# Side-chain requirements for a nanobody against a Bacteroidota DUF7079 protein

The site on this DUF7079 domain-containing protein from Bacteroidota poses a mixed chemical problem. Acidic side chains lie among nonpolar ones across helices and loops, so a binder has to cover hydrophobic surface while compensating polar groups for the water they lose.

Target sequence: MIDHQDIEIRTPVWIALSEFYLDTELTNEDFDRIAAIFQNSGLTLKELKEIDLFEVFTFLQPNLLSIAGAWSGFEEEWLLAHCEKRYRRRKNILHRLNCKFWNIFFYWMRRNCWEQIEKRMSII

Starting nanobody sequence: DVQLVESGGGLVNPGGSLRLSCAASGRTYSIYSMGWFRQAPGKEREFVVAINYRGITKDAVSLEGRFTISRDNAKNTVYLQINSLRPEDTAVYYCASSTRISRDVDGFENNVNYWGQGTLVTVSS

Predicted structure:
């Protein structure tokens, strides 16, 4: 029951977070839309950053490190299955240390995305 | 799951125009791409046109720009405007949706996840 509600809340958040890991840049209109999704989730900025770091980052970061084909993107079922797998391990100490370790080296690649979201959420 | 419901089909005269609608319901997100296919009697289903969340479109070159797609994200609805109708446009028109999270539309016809039941367009000969 509790996991089901958590997953329902996270599902639009996971999809929105995945856009930080596509190989094309986000526009101001994209950030407006994503910020609205985050605001509608009821999650705090801190919670959203933790979901990114521990549930999304490690399996999508490789897309930013490679060159994709003509129509690149993430299949929804694949995305949600991998996010759910990491959600179930989100409190595991070794998983968390691994995520934090790699984040030291790679956060800079999505830092602007978070700066743009923070501006939009701090207004509210 | 996404449900797609087409409407607006019917009988029209050659040279006329018709506007089809496709309403998406269920678990839908604005980043999904949507589009239209058609299947004439005795023929294979063929791609017509698609649109992504930014309004970028792709159409089948053989249709000579007579088919225009537009999108209302607030209503989760796409529209197909068909102009200068010809008897060969007679077909069942299917709405389609791709759940691939992407900013382009070029691979839409190979990544369809959901199909509508179709709406019949008949152009009198």
């Amino acid at each position: 029951m509790i996991d089901h509600q958590d997953i329902e809340i996270r599902t639009p958040v996971w999809i929105a977070l995945s856009e930080f890991y596509l190989d094309t840049e986000l526009t101001n209109e994209d950030f407006d839309r994503i910020a609205a999704i985050f605001q509608n989730s009821g999650l705090t900025l801190k919670e959203l950053k933790e979901i990114d770091l521990f549930e999304v980052f490690t399996f999508l970061q490789p897309n930013l490190l490679s060159i994709a084909g003509a129509w690149s993107g993430f299949e929804e079922e694949w995305l949600l299955a991998h996010c759910e797998k990491r959600y179930r391990r989100r409190k595991n100490i070794l998983h968390r240390l691994n995520c934090k370790f790699w984040n030291i080296f790679f956060y800079w690649m999505r830092r602007n995305c978070w700066e743009q979201i923070e501006k939009r959420m701090s207004i509210i | 799951d996404v449900q797609l419901v087409e409407s607006g089909g019917g009988l029209v005269n050659p040279g006329g125009s018709l506007r089809l609608s496709c309403a998406a319901s269920g678990r839908t997100y604005s980043i999904y791409s949507m589009g239209w296919f058609r299947q004439a009697p005795g023929k294979e289903r063929e791609f017509v046109v698609a649109i992504n969340y930014r309004g970028i479109t792709k159409d089948a070159v053989s249709l000579e720009g007579r088919f225009t797609i537009s999108r209302d994200n607030a209503k989760n609805t796409v529209y197909l405007q068909i102009n200068s109708l010809r008897p060969e446009d007679t077909a069942v028109y299917y709405c389609a949706s791709s759940t691939r999270i992407s900013r382009d539309v070029d691979g839409f016809e190979n990544n369809v996840n959901y199909w509508g039941q179709g709406t019949l367009v008949t152009v009198s000969s």

All structures and binding changes described here are computational predictions, not experimental observations. Numbering is sequential along each chain and follows no antibody scheme. Each variant is compared with the template, meaning the best design up to that point.

## 1. N to H at position 111

N to H at position 111 is flagged as possibly neutral for predicted affinity. In the binder's CDR3, N111 only grazes target E75, whereas H111 forms a hydrogen bond with it. The new bond may merely repay the cost of displacing water. The template is unchanged.

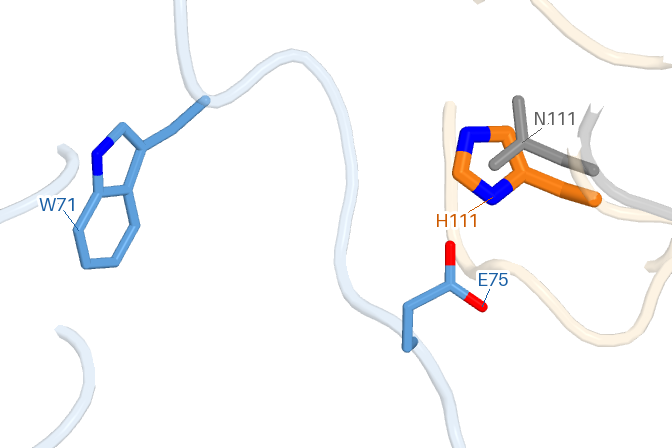
N to H at position 111, with the old side chain in gray, the new one in orange, and target W71 and E75 in blue. Each close-up shows one of several predicted models, with close polar atoms joined by dashes; some don't hold up in repeat predictions, and the text doesn't count them.

## 2. Y to V at position 29

Once Y to V at position 29 is introduced, the nanobody is predicted to bind much more weakly. Y29 in CDR1 rests against target P12 and I15, a nonpolar helical patch. The variant has no reliable modelled pose, but valine is probably too short to cover this surface. Y29 stays.

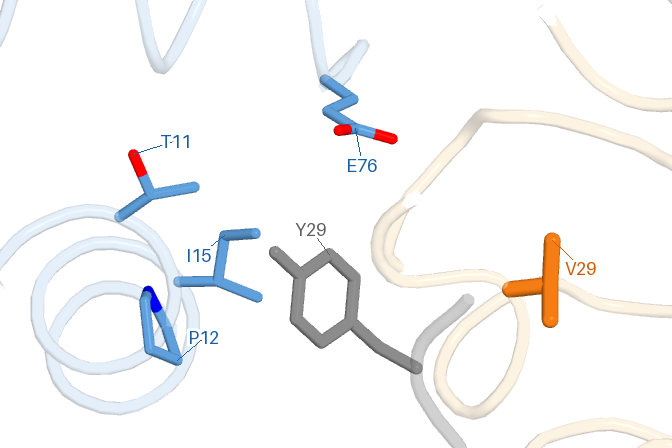
Y to V at position 29, with target T11, P12, I15 and E76.

## 3. T to W at position 99

For T to W at position 99, the model predicts severely impaired binding. T99 in CDR3 lies against target E76, and the variant cannot be placed with confidence. A bulky indole plausibly does not fit the space that threonine occupies. The substitution is dropped.

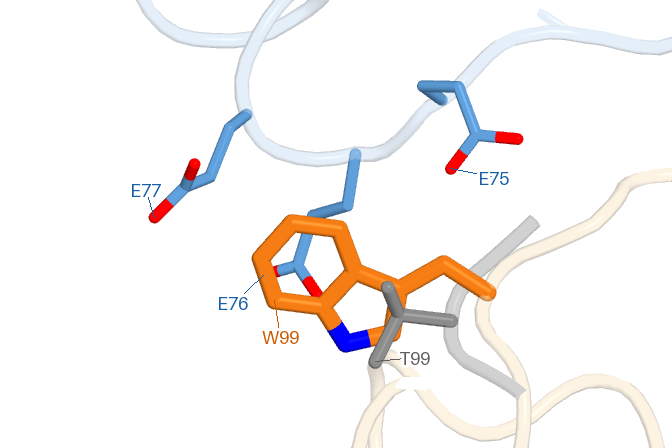
T to W at position 99, overlaid on the earlier design's pose, with target E75, E76 and E77.

## 4. I to L at position 101

On evaluation, I to L at position 101 greatly hurts predicted binding. I101 in CDR3 contacts target I15, F74 and E76, and its backbone hydrogen-bonds to that of F74. No dependable pose emerges with leucine. Because the two side chains are isomers of similar hydrophobicity, the loss suggests that the position of the branch matters. I101 is retained.

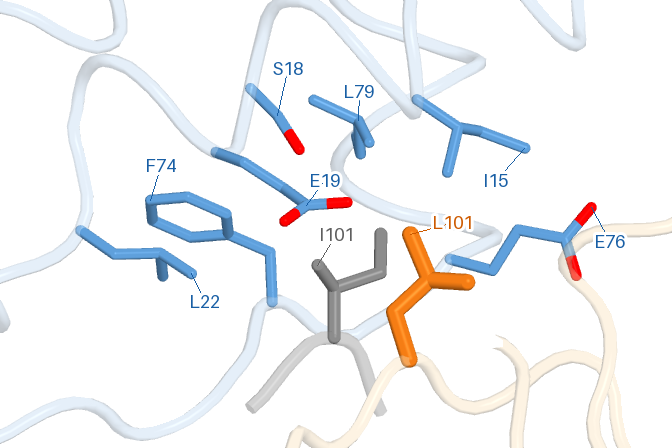
I to L at position 101, with target residues including I15, F74 and E76.

## 5. Y to W at position 53

The prediction flags Y to W at position 53 as a possible affinity loss. Y53 in CDR2 hydrogen-bonds to target D30 and leans on target R33. Tryptophan remains aromatic but is wider and lacks the hydroxyl, which may spoil this pairing, although the variant's placement is uncertain. The template keeps Y53.

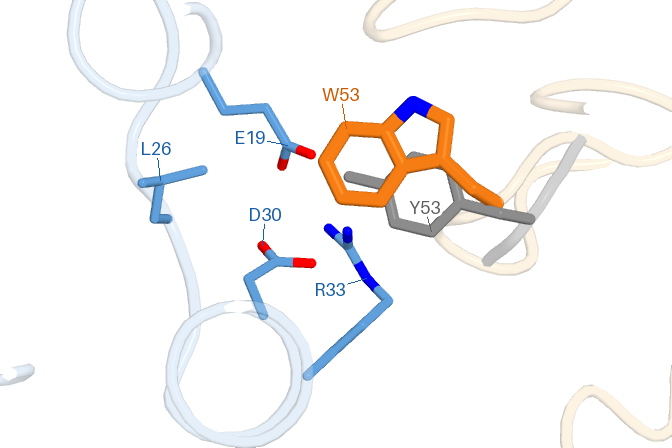
Y to W at position 53, with target E19, L26, D30 and R33.

## 6. R to L at position 103

With R to L at position 103, the nanobody becomes a far weaker binder in the model. R103 in CDR3 lies along target L22, T24 and L26, hydrogen-bonding to T24 and to the backbone of E19 and T24. The variant yields no trustworthy pose. Leucine offers nonpolar surface, so the loss of reach or of a charged tip in an acidic region is a likely cause. R103 stays.

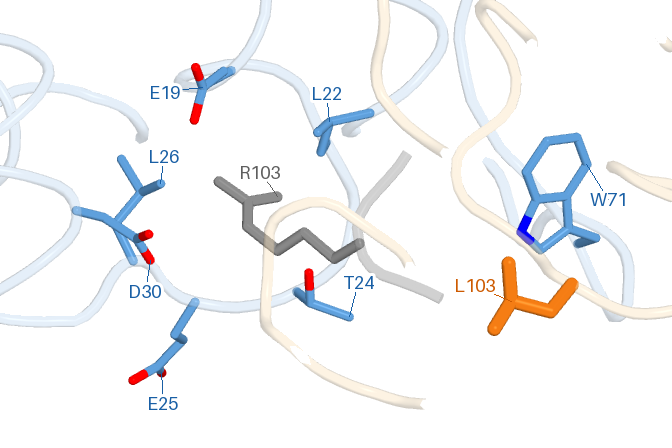
R to L at position 103, overlaid on the earlier design's pose, with target residues including E19, L22, T24 and L26.

## 7. S to I at position 102

The computed result for S to I at position 102 is strongly impaired binding. S102 in CDR3 touches target W71 and hydrogen-bonds to the backbone of target S72. Isoleucine removes the hydroxyl and may crowd this loop, though its contacts cannot be assigned. The substitution is not kept.

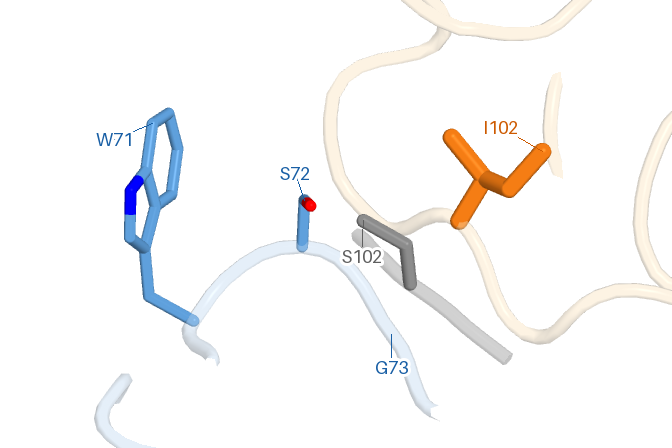
S to I at position 102, with target W71, S72 and G73.

## 8. G to Y at position 107

When evaluated, G to Y at position 107 helps predicted binding. Neither glycine nor tyrosine at this CDR3 position makes a persistent contact with the target, so the contacts do not explain the gain. Replacing a flexible glycine might steady the loop. The variant becomes the template, carrying Y107 forward.

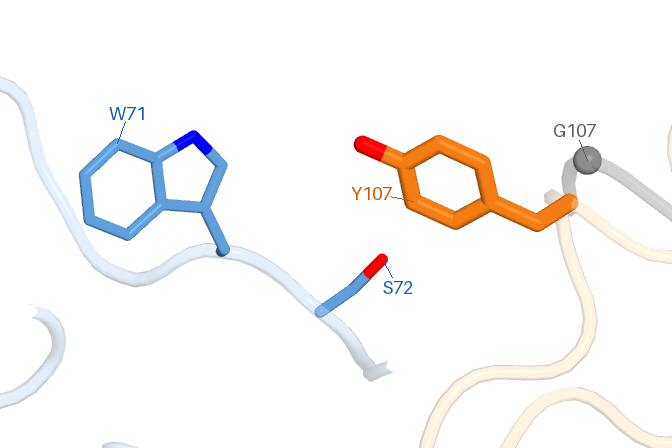
G to Y at position 107, with target W71 and S72.

## 9. I to T at position 31

I to T at position 31 is flagged for a possible loss of predicted affinity. I31 in CDR1 sits against target E19, while T31 contacts target I15 instead. Elsewhere, binder R100 loses contact with target G73, and binder R103 loses its packing against target L22 and its hydrogen bond to the E19 backbone. The smaller, more polar residue appears to alter how CDR3 seats as well. I31 is retained.

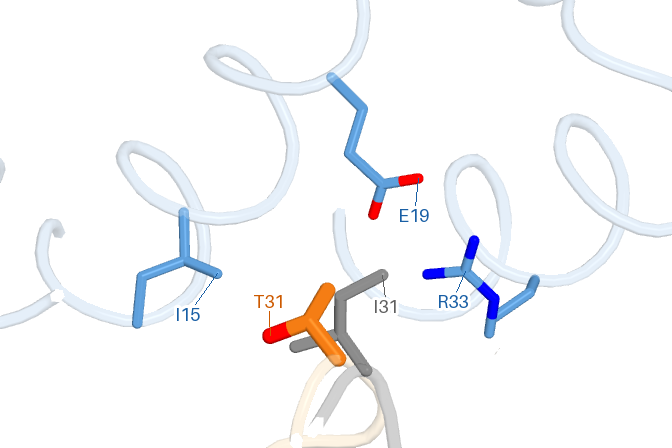
I to T at position 31, with target I15, E19 and R33.

## 10. I to W at position 31

Once I to W at position 31 is made, the expected binding is much weaker. W31 exchanges the contact with target E19 for P12 and I15, and binder Y53 gains packing and a hydrogen bond with E19. However, binder Y29 leaves target I15, binder R54 loses its hydrogen bond to the target E25 backbone, and binder R100 leaves target G73. As with threonine, a shift toward I15 accompanies losses elsewhere, which seem to outweigh the new contacts. The template stands.

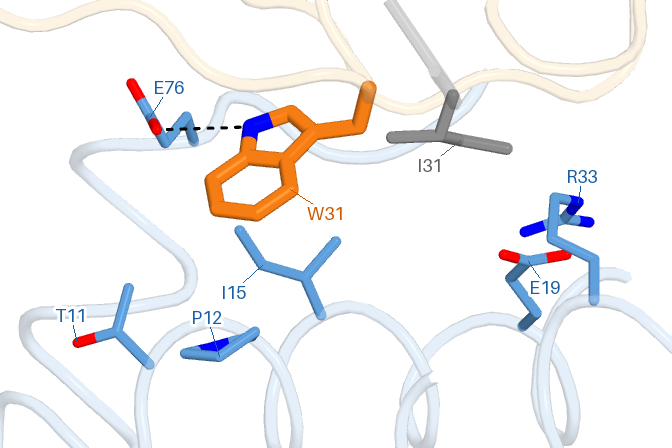
I to W at position 31, with target residues including P12, I15 and E19.

## 11. Y to L at position 32

For Y to L at position 32, the model returns greatly impaired binding. In the template, Y32 of CDR1 hydrogen-bonds to target E76. The variant has no well-defined pose, but leucine lacks both the ring and the hydroxyl that reaches the carboxylate, which may account for the loss. Y32 stays.

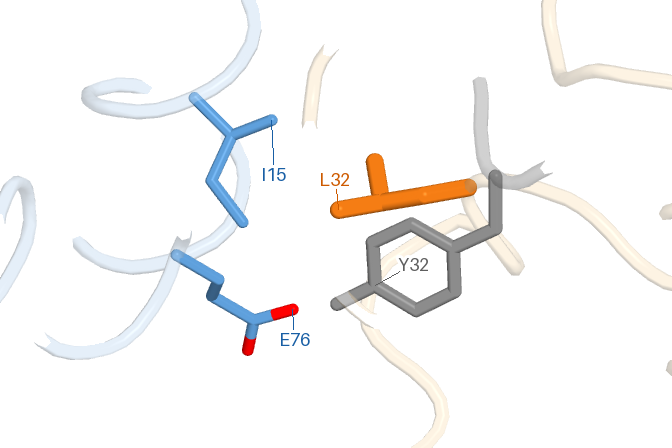
Y to L at position 32, with target I15 and E76.

## 12. S to N at position 102

Evaluation of S to N at position 102 shows that it badly hurts modelled binding. Asparagine could in principle replace the hydrogen bond from binder S102 to the target S72 backbone, yet no reliable complex results. Together with the isoleucine variant, this suggests a need for serine's small size or exact hydroxyl placement. S102 is retained.

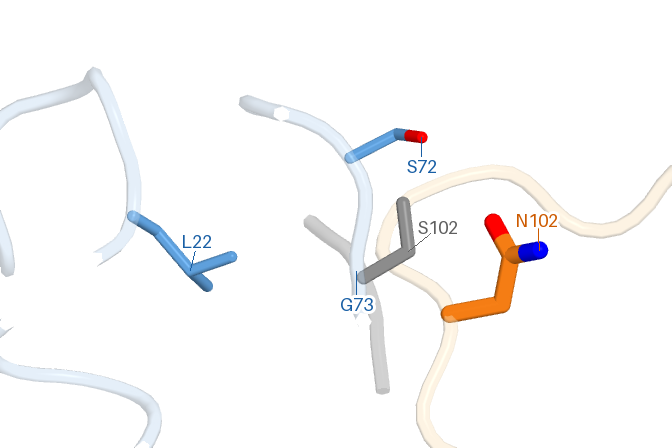
S to N at position 102, with target L22, S72 and G73.

## 13. R to Y at position 27

The model flags R to Y at position 27 as a possible large loss of affinity. R27 in CDR1 forms a salt bridge with target E76, which neutral tyrosine cannot reproduce. Lost charge attraction is a reasonable inference, although the variant's binding mode is unresolved. The substitution is dropped.

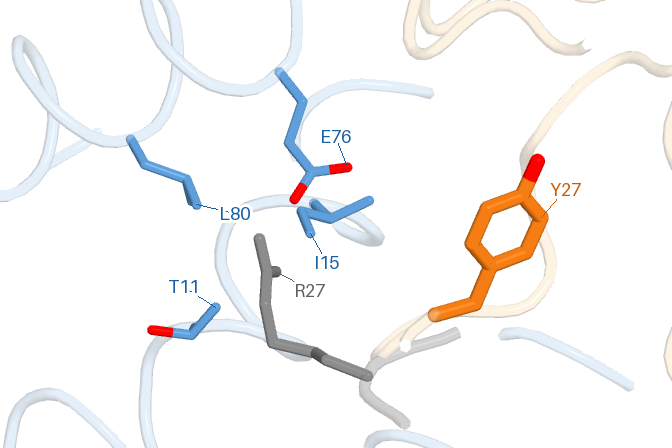
R to Y at position 27, with target T11, I15, E76 and L80.

## 14. S to K at position 30

Once S to K at position 30 is introduced, the nanobody is predicted to bind more tightly. S30 in CDR1 only brushes target R33, whereas K30 lies against target E76 and forms a salt bridge with it. Binder Y32 gives up its hydrogen bond to E76, bonds to target E19 instead, and packs against target I15 and E19. Binder I31 loses its E19 contact, so that contact is apparently not essential in itself.

The gain may reflect the new charge pair, the rearrangement around it, or both. This variant becomes the template, carrying K30 and Y107.

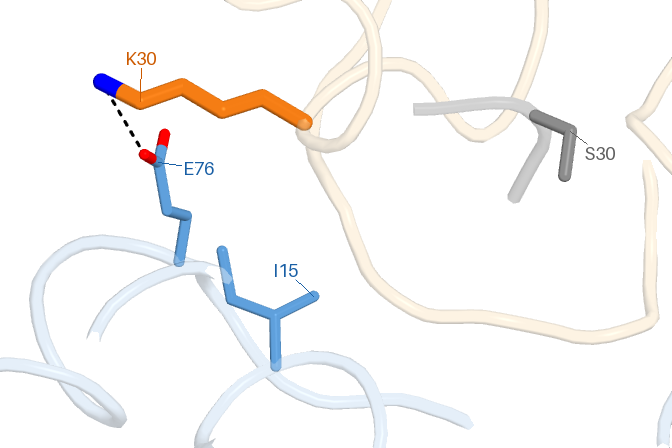
S to K at position 30, with the old binder overlaid on the new pose beside target I15 and E76.

## 15. Y to H at position 32

The prediction for Y to H at position 32 is severely impaired binding. Binder Y32 now covers target I15 and E19 and hydrogen-bonds to E19, while the histidine variant cannot be positioned reliably. Histidine is aromatic and polar but, like leucine, shorter than tyrosine. Both results point to a need for a full-length ring with a hydroxyl at its tip. Y32 stays.

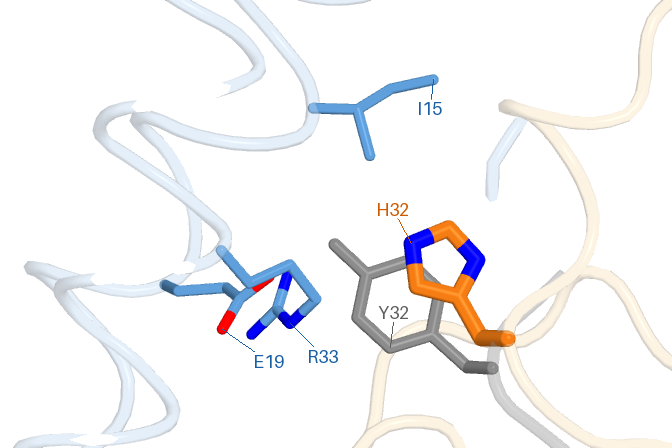
Y to H at position 32, with target I15, E19 and R33.

## 16. R to K at position 103

On evaluation, R to K at position 103 neither clearly helps nor hurts predicted binding. Binder R103 contacts target L22, T24 and L26 and hydrogen-bonds to T24, whereas K103 keeps only the packing against T24. Given the large loss with leucine on an earlier template, a long, positively charged side chain seems to matter more than arginine's particular contacts. The template keeps R103.

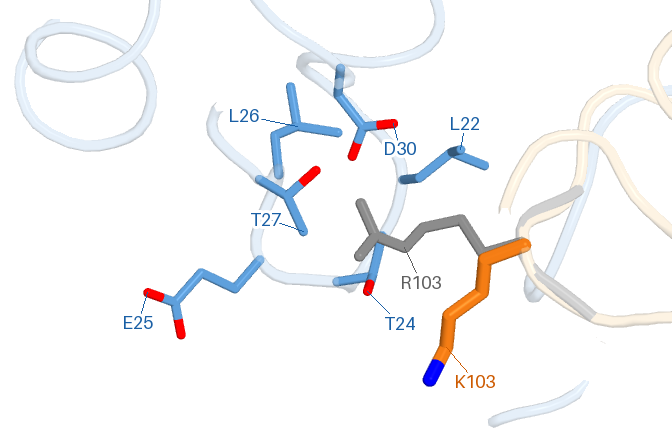
R to K at position 103, with target residues including L22, T24, E25 and L26.

## The final design and what the target favors

The best design combines S to K at position 30 with G to Y at position 107. It is predicted to bind far better than the starting nanobody, and its interface is modelled with confidence.

Final sequence: DVQLVESGGGLVNPGGSLRLSCAASGRTYKIYSMGWFRQAPGKEREFVVAINYRGITKDAVSLEGRFTISRDNAKNTVYLQINSLRPEDTAVYYCASSTRISRDVDYFENNVNYWGQGTLVTVSS

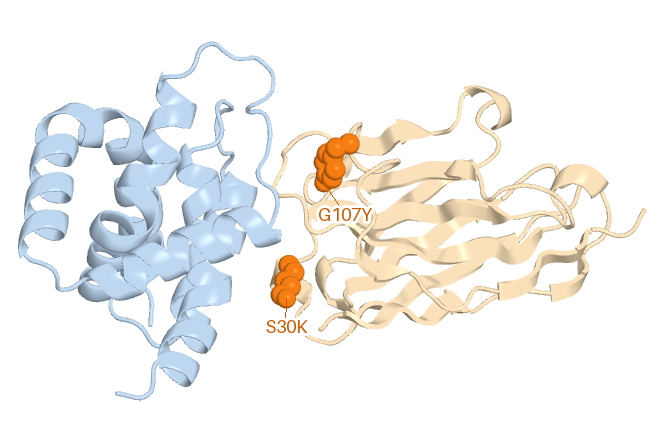
The final complex, with the target in pale blue, the binder in pale orange, and the substituted side chains K30 and Y107 as orange spheres.

The predictions favor positive side chains facing the target's acidic residues. In the final model, binder R27, K30, R54 and R100 pair with target E8, E76, D30 and E75, respectively, with R27 having moved from its initial partner, E76. The roles of R54 and R100 rest on contacts alone, as neither is varied. At binder position 103, arginine and lysine serve about equally.

Between these charges, the predictions favor closely fitted shapes. The binder does best with tyrosine at 29 over target T11, P12 and I15, tyrosine at 32 against target I15 and E19, and tyrosine at 53 beside target R33. Isoleucine at 101 suits target I15 and F74, while small hydroxyl-bearing residues at 99 and 102 meet target E76 and the S72 backbone. Isoleucine at 31 and tyrosine at 107 are also preferred, although neither has a steady target contact in the final model.

The predictions argue against removing the binder's charge at 27 or 103, shortening the tyrosines at 29 or 32, enlarging 99 or 102, and placing tryptophan at 31 or 53. Threonine at 31 and even leucine at 101 are also disfavored. A new contact alone does not ensure better predicted binding, particularly when it comes at the expense of others across the interface.